Reading a nanobody interface with a DUF4384 domain

The target is a DUF4384 domain-containing protein from an unclassified Bradyrhizobium, possibly a single domain of it.

Target sequence: MGSTPTALLDLTGASPSNQAELSVEMLPGRTVTIGSLVSFKVTSKKPGYVVLMDVDAAGRLTQIYPNTASLIRTTRSNGNYVKPGSSLIIPLPTDPYTGVRYVVSPPNGQAMIVGILSASPVQILDLPDIPAEILGKPEMVLAYLSKRTSELRIPDQHDQLREAKWSFDAKPYIIQ

Starting nanobody: EVQLVESGGGLVQAGGSLRLSCVASGITLKGDLLAWYRQPPGNERDWVATILFGLTRYADSVKGRFTVSRDNAKNTLYLQMNSLEPEDTATYYCWDHDYDIWGQGTLVTVSS

Computed backbone of the complex, before any changes:
């Protein structure tokens, strides 16, 4: 077998699209089977509000955190806040709700977890599915998603829509 | 009123080259994600190549022979086709993903 495909390498780090140096780590690893339970460790060198997105092998985008179950369970609008010197574990080992656990689902193939960090409070992002024409190149997927995210405007405390600062980390993974 | 118009098709001998163009009529070609597809006679439309911001992706059957590019000043998408084979015979279409619009197509015939 040749070298590891580019899709299994980290696509971002201290790049221009990741000024906060957001890091998303998939546990226990990046080759998983359908039905496995997975968790995520999130760190950042700047404070902010994290959203995790999953892009499956067919290009369907799902927001996996925060999600409906995690939001119902907490009364705080900043449960997804991360700051330097600490980490956010998703879900926590002590979280009993089934809806906050992430179970690996079909289809088999190459998928991608994308962490998105906003300097401003945010819980839900309305982002499109990934076009099939770019699924075979993870760098194109990240470029597309980061552009669509940069076009979002977030309401401030006076319901006025504002630009937000975004940072991204993307981790390709394989579902077997 | 708004159209994508392909041009540059024609008859060419195997081993030859053609450059296809796709220009938007009525508006600036504003989509970030643009693609070429082709429909061989009697077959379904197949994806050929995609460009997004300058990143490109190609179908395996055309890698190394075809190059997609974009000239924003001319509002034009190009497909440079080299080392043409009879199997490349098809009607070629450009597609703007963001607006979900297609051109009318340009026929490429590659003779042996």
């Amino acid at each position: 077998m040749g070298s590891t495909p580019t899709a299994l390498l980290d696509l971002t780090g201290a790049s221009p699209s990741n000024q906060a140096e957001l890091s998303v780590e998939m546990l226990p690893g990046r080759t998983v089977t359908i039905g496995s339970l997975v968790s995520f460790k999130v760190t950042s060198k700047k404070p902010g509000y994290v959203v995790l997105m999953d892009v499956d092998a067919a290009g369907r985008l799902t927001q996996i955190y925060p999600n409906t179950a995690s939001l119902i369970r907490t009364t705080r609008s900043n449960g997804n806040y991360v700051k330097p010197g600490s980490s956010l574990i998703i879900p926590l080992p002590t979280d009993p709700y089934t809806g906050v656990r992430y179970v690996v689902s079909p289809p088999n193939g190459q998928a991608m977890i994308v962490g998105i960090l906003s300097a401003s409070p945010v819980q839900i992002l309305d982002l499109p599915d990934i076009p099939a024409e770019i699924l075979g190149k993870p760098e194109m997927v990240l470029a597309y998603l980061s552009k669509r995210t940069s076009e979002l405007r977030i309401p401030d405390q006076h319901d006025q829509l504002r630009e937000a600062k975004w940072s991204f980390d993307a981790k390709p993974y394989i579902i077997q | 009123e708004v159209q994508l118009v392909e041009s540059g098709g024609g008859l060419v001998q195997a081993g030859g080259s053609l450059r296809l163009s796709c220009v938007a009529s009525g508006i600036t070609l504003k989509g970030d994600l643009l693609a070429w597809y082709r429909q061989p006679p009697g077959n379904e439309r197949d994806w050929v190549a995609t460009i997004l911001f300058g990143l490109t992706r190609y179908a395996d059957s055309v890698k190394g022979r075809f190059t997609v590019s974009r000239d924003n000043a001319k509002n034009t998408l190009y497909l440079q086709m080299n080392s043409l084979e009879p199997e490349d015979t098809a009607t070629y279409y450009c597609w703007d993903h963001d607006y979900d619009i297609w051109g009318q197509g340009t026929l490429v015939t590659v003779s042996s």

The site combines a loop (P131, E133, I134, K137) with a helical stretch (E139, M140, A143, Y144, K147, R148, E151). Numbering is sequential along each chain, and every substitution is in the nanobody. All structures and binding outcomes here are computed, with nothing measured. Each mutant is compared with the incumbent, the best design so far.

What follows from T to Y at position 50 with L to F at position 52, both in CDR2?

Prediction: The pair is strongly disfavored, and no reliable pose emerges. T50 lay against target E133, and L52 against target M140 and Y144. Aromatic rings may crowd this space, though neither can be blamed alone.

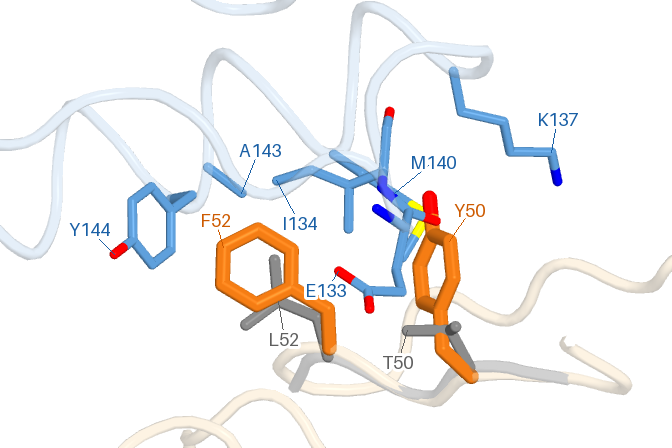
T to Y at 50 and L to F at 52, overlaid on the earlier pose near target E133, M140 and Y144, with old side chains gray, new ones orange and target residues blue. Each close-up shows one of several predicted models, with close polar atoms joined by dashes; the description keeps to bonds found in a majority of the models.

How about R to N at position 57, in CDR2?

Prediction: The modelled interface improves, and this mutant becomes the incumbent. Asparagine keeps the hydrogen bond to the target's E133 backbone and the packing against K137 and M140, while shedding packing against E133 and I134. Nanobody L33 also gains target Y144. Plausibly, a compact neutral group makes this bond without placing positive charge beside K137.

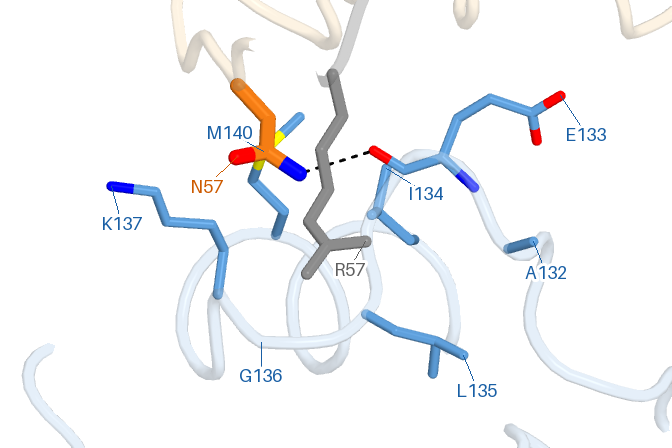
R to N at 57, with target E133, K137 and M140.

What does F to I at position 53, in CDR2, do?

Prediction: Predicted affinity is about level, so the incumbent stays. The ring rested against target L11, A14 and K147, whereas isoleucine finds no consistent partner. Nanobody L52 loses target M140, and the salt bridge to target K147 passes from nanobody D32 to D98. These contacts do not explain the tie.

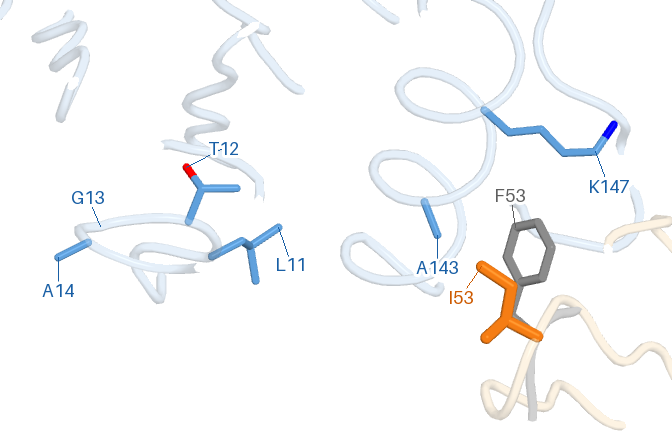
F to I at 53, with target L11, A14 and K147.

Take D to E at position 98, in CDR3. Does one methylene matter?

Prediction: The mutant outperforms in silico and takes over as incumbent. Aspartate paired with target R148; glutamate pairs with K147, despite approaching the like-charged E151. Nanobody D32 loses its bridge to K147, and L52 its contact with target M140. Longer reach may place the acid better, though the contacts alone show no obvious gain.

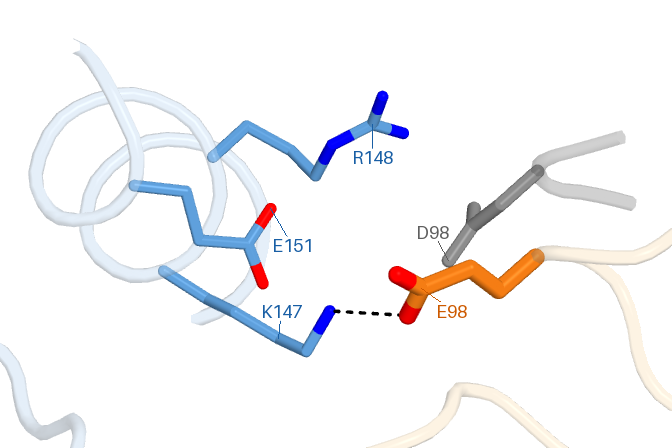
D to E at 98, with target K147, R148 and E151.

What about F to L at position 53?

Prediction: The modelled interface deteriorates. In this incumbent, phenylalanine covers target A14, A143 and K147, while leucine only grazes A143. The ring probably spans this surface better, although isoleucine was tolerated in the previous background.

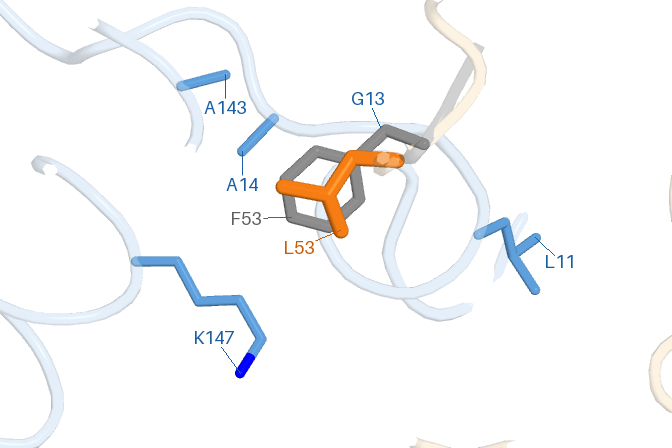
F to L at 53, with target A14, A143 and K147.

Suppose we combine L to G at position 55, in CDR2, with E to D at position 98?

Prediction: The calculation heavily disfavors this mutant and yields no dependable pose. Glycine removes the side chain that lay against target E139 and M140, and aspartate shortens the acid that reached K147. Both may contribute.

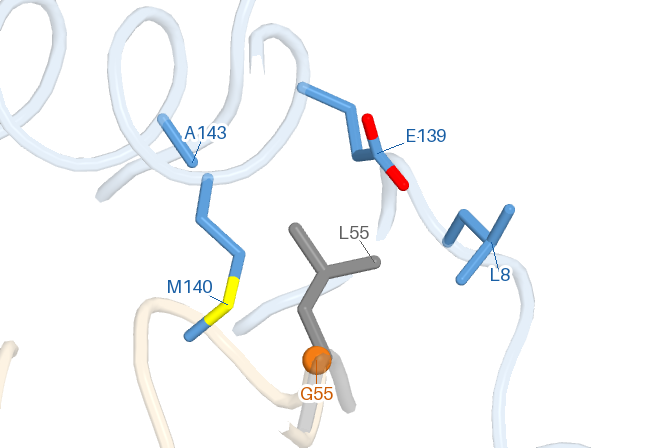
L to G at 55, overlaid on the earlier pose beside target E139 and M140.

How does N to L at position 57 fare?

Prediction: Predicted affinity falls sharply, with no trustworthy pose. Leucine is close to asparagine in size, but its side chain cannot hydrogen-bond to the target's E133 backbone. Polarity therefore seems important here.

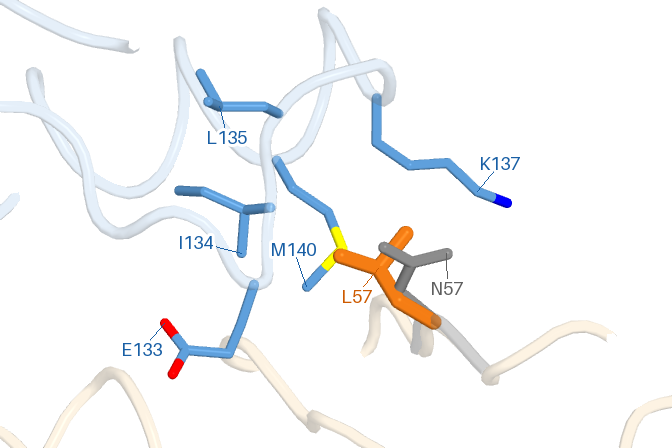
N to L at 57, overlaid on the earlier pose beside target E133, K137 and M140.

What happens with T to G at position 50 and G to L at position 54, both in CDR2?

Prediction: The mutant underperforms badly in silico. Position 50 leaves target E133 and merely brushes M140, and nanobody L33 loses target Y144. G54 skimmed target L11, but leucine makes no lasting contact. Moving a glycine could alter the backbone's preferred shape, though the two effects cannot be separated.

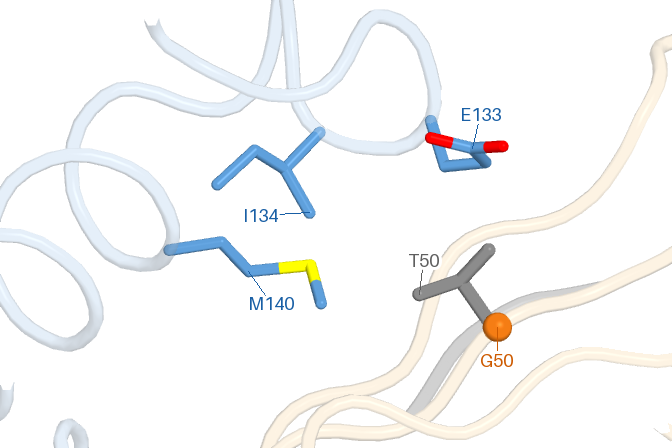
T to G at 50, with target E133, I134 and M140.

And T to V at position 56, in CDR2?

Prediction: This is predicted to destabilize the complex. Both side chains only skim target K137 and M140, but nanobody W95 loses its packing against target E133. Since the shapes are similar, threonine's hydroxyl may help indirectly.

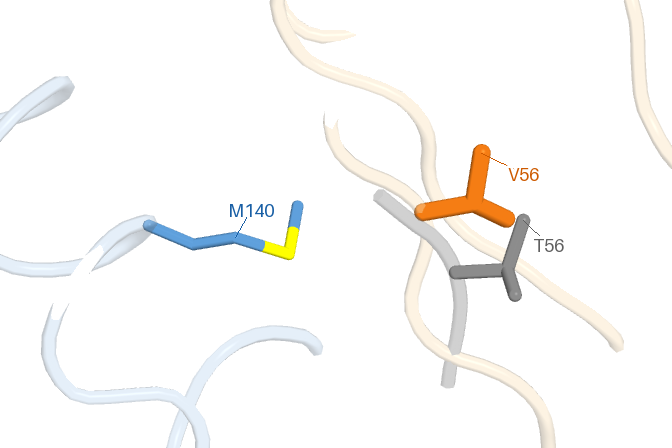
T to V at 56, with target M140.

Where does H to N at position 97, in CDR3, lead?

Prediction: Predicted affinity falls. Histidine sat against target P131 and Y144, and asparagine trades that packing for a hydrogen bond to Y144. The bond apparently does not make up for the ring.

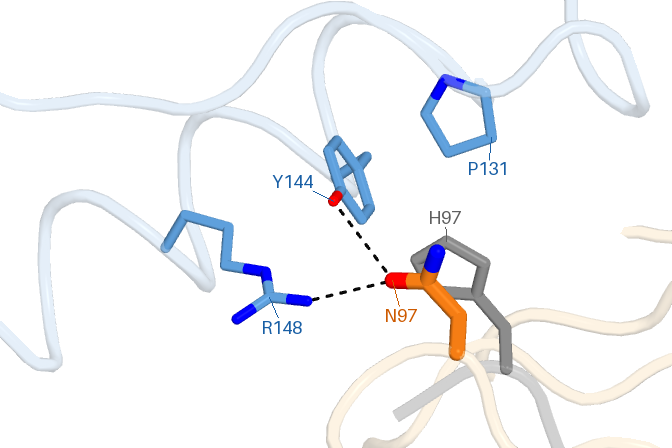
H to N at 97, with target P131 and Y144.

What of N to Q at position 57?

Prediction: The modelled interface deteriorates markedly. The hydrogen bond moves from the target's E133 backbone to that of L135, packing shifts from M140 to I134, and nanobody T56 gains a backbone hydrogen bond to target K137. Arginine and asparagine both reached the E133 backbone, so the bond's partner seems to matter beyond polarity alone.

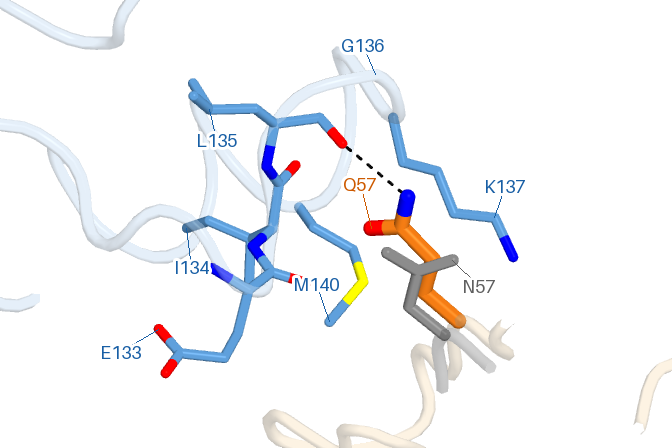
N to Q at 57, with target E133, I134, L135 and K137.

How do L to G at position 55 and T to A at position 56 act together?

Prediction: They are strongly disfavored, and the pose is unresolved. Leucine's packing against target E139 and M140 is removed, along with threonine's hydroxyl. Both mutants carrying G55 lose a credible pose, which implicates it without isolating it.

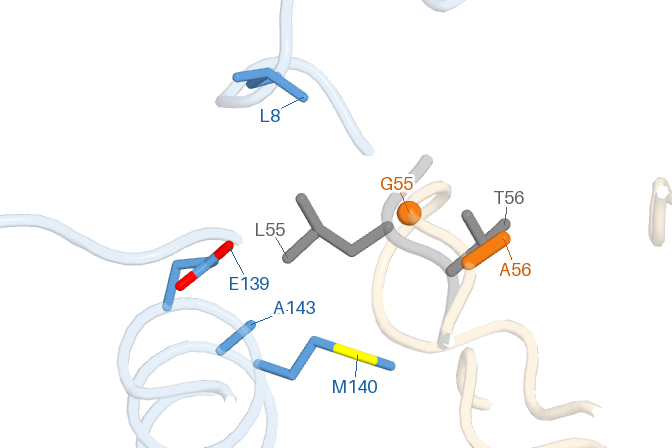
L to G at 55 and T to A at 56, overlaid on the earlier pose near target E139 and M140.

What does H to R at position 97 bring?

Prediction: The mutant underperforms in silico. Arginine keeps target P131 but loses Y144, and nanobody W95 loses target E133. Restored contacts from nanobody D32 to target K147, and from L52 to target M140, do not offset this. As with asparagine, lost packing against Y144 is a likely cost.

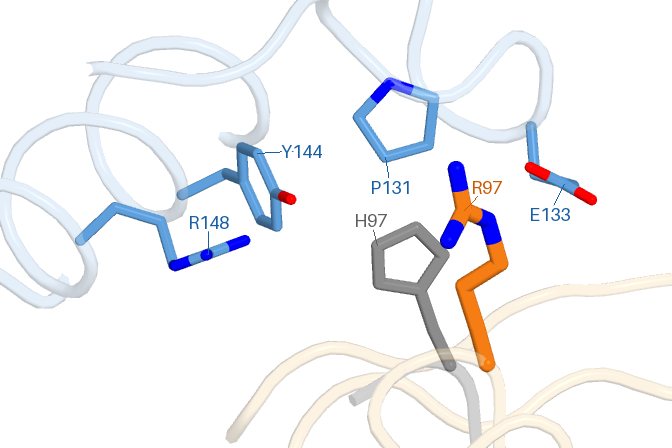
H to R at 97, with target P131, E133 and Y144.

What comes of T to A at position 50 with G to D at position 54?

Prediction: The pair is predicted to stabilize the complex and becomes the incumbent. Alanine only lightly meets target E133, against which threonine packed, and also brushes M140. D54 has no persistent partner, and nanobody L33 loses target Y144. The contacts do not explain the gain, and neither substitution can claim it alone.

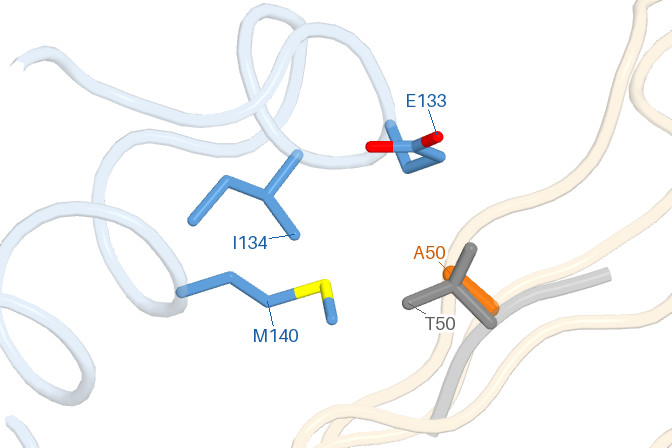
T to A at 50, with target E133, I134 and M140.

What about L to R at position 55 with T to F at position 56?

Prediction: The calculation disfavors the pair. R55 still lies against target E139 and M140, without forming a salt bridge, and F56 only skims target K137 and M140, as threonine did. With contacts essentially unchanged, the cause is unclear.

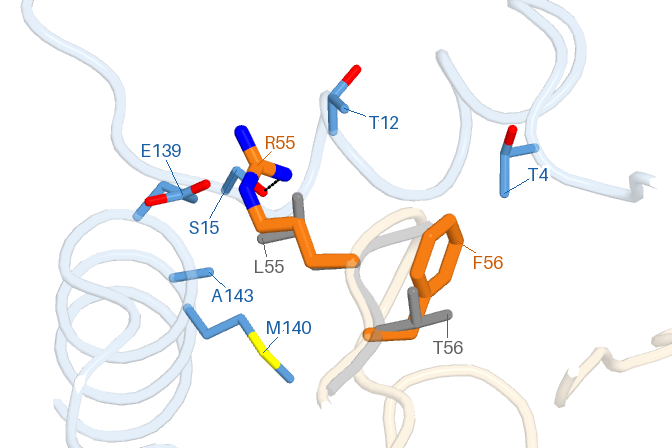
L to R at 55 and T to F at 56, with the old nanobody overlaid on the new pose near target E139 and M140.

The best design overall carries T to A at position 50, G to D at position 54, R to N at position 57 and D to E at position 98. It far outperforms the start in silico, with a confidently modelled interface.

Final nanobody: EVQLVESGGGLVQAGGSLRLSCVASGITLKGDLLAWYRQPPGNERDWVAAILFDLTNYADSVKGRFTVSRDNAKNTLYLQMNSLEPEDTATYYCWDHEYDIWGQGTLVTVSS

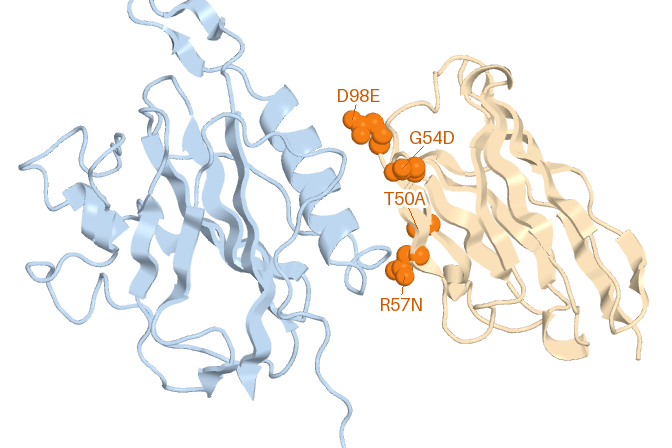
The final complex, with the target pale blue, the nanobody pale orange and side chains differing from the start as orange spheres.

So what does this target want? At its loop, the predictions favor asparagine at nanobody position 57, bonded to the target's E133 backbone. Nanobody Y37, W47 and W95 surround E133, and L33 meets target P131 and I134, though these four positions were never varied.

Along the helix, the predictions favor hydrophobic cover: nanobody L52 against target A143 and Y144, F53 against A143 and K147, and L55 against E139 and M140. They also favor histidine's ring at position 97 against target P131 and Y144, and glutamate at position 98, which in the final model bridges target K147 and R148. Threonine is preferred at position 56, and A50 with D54 is supported only as a pair.

The calculations argue against leucine or glutamine at 57, leucine at 53, valine at 56, and asparagine or arginine at 97. On evidence from paired substitutions only, they also discourage glycine at 55, aromatics at 50 and 52 together, G50 with L54, and R55 with F56.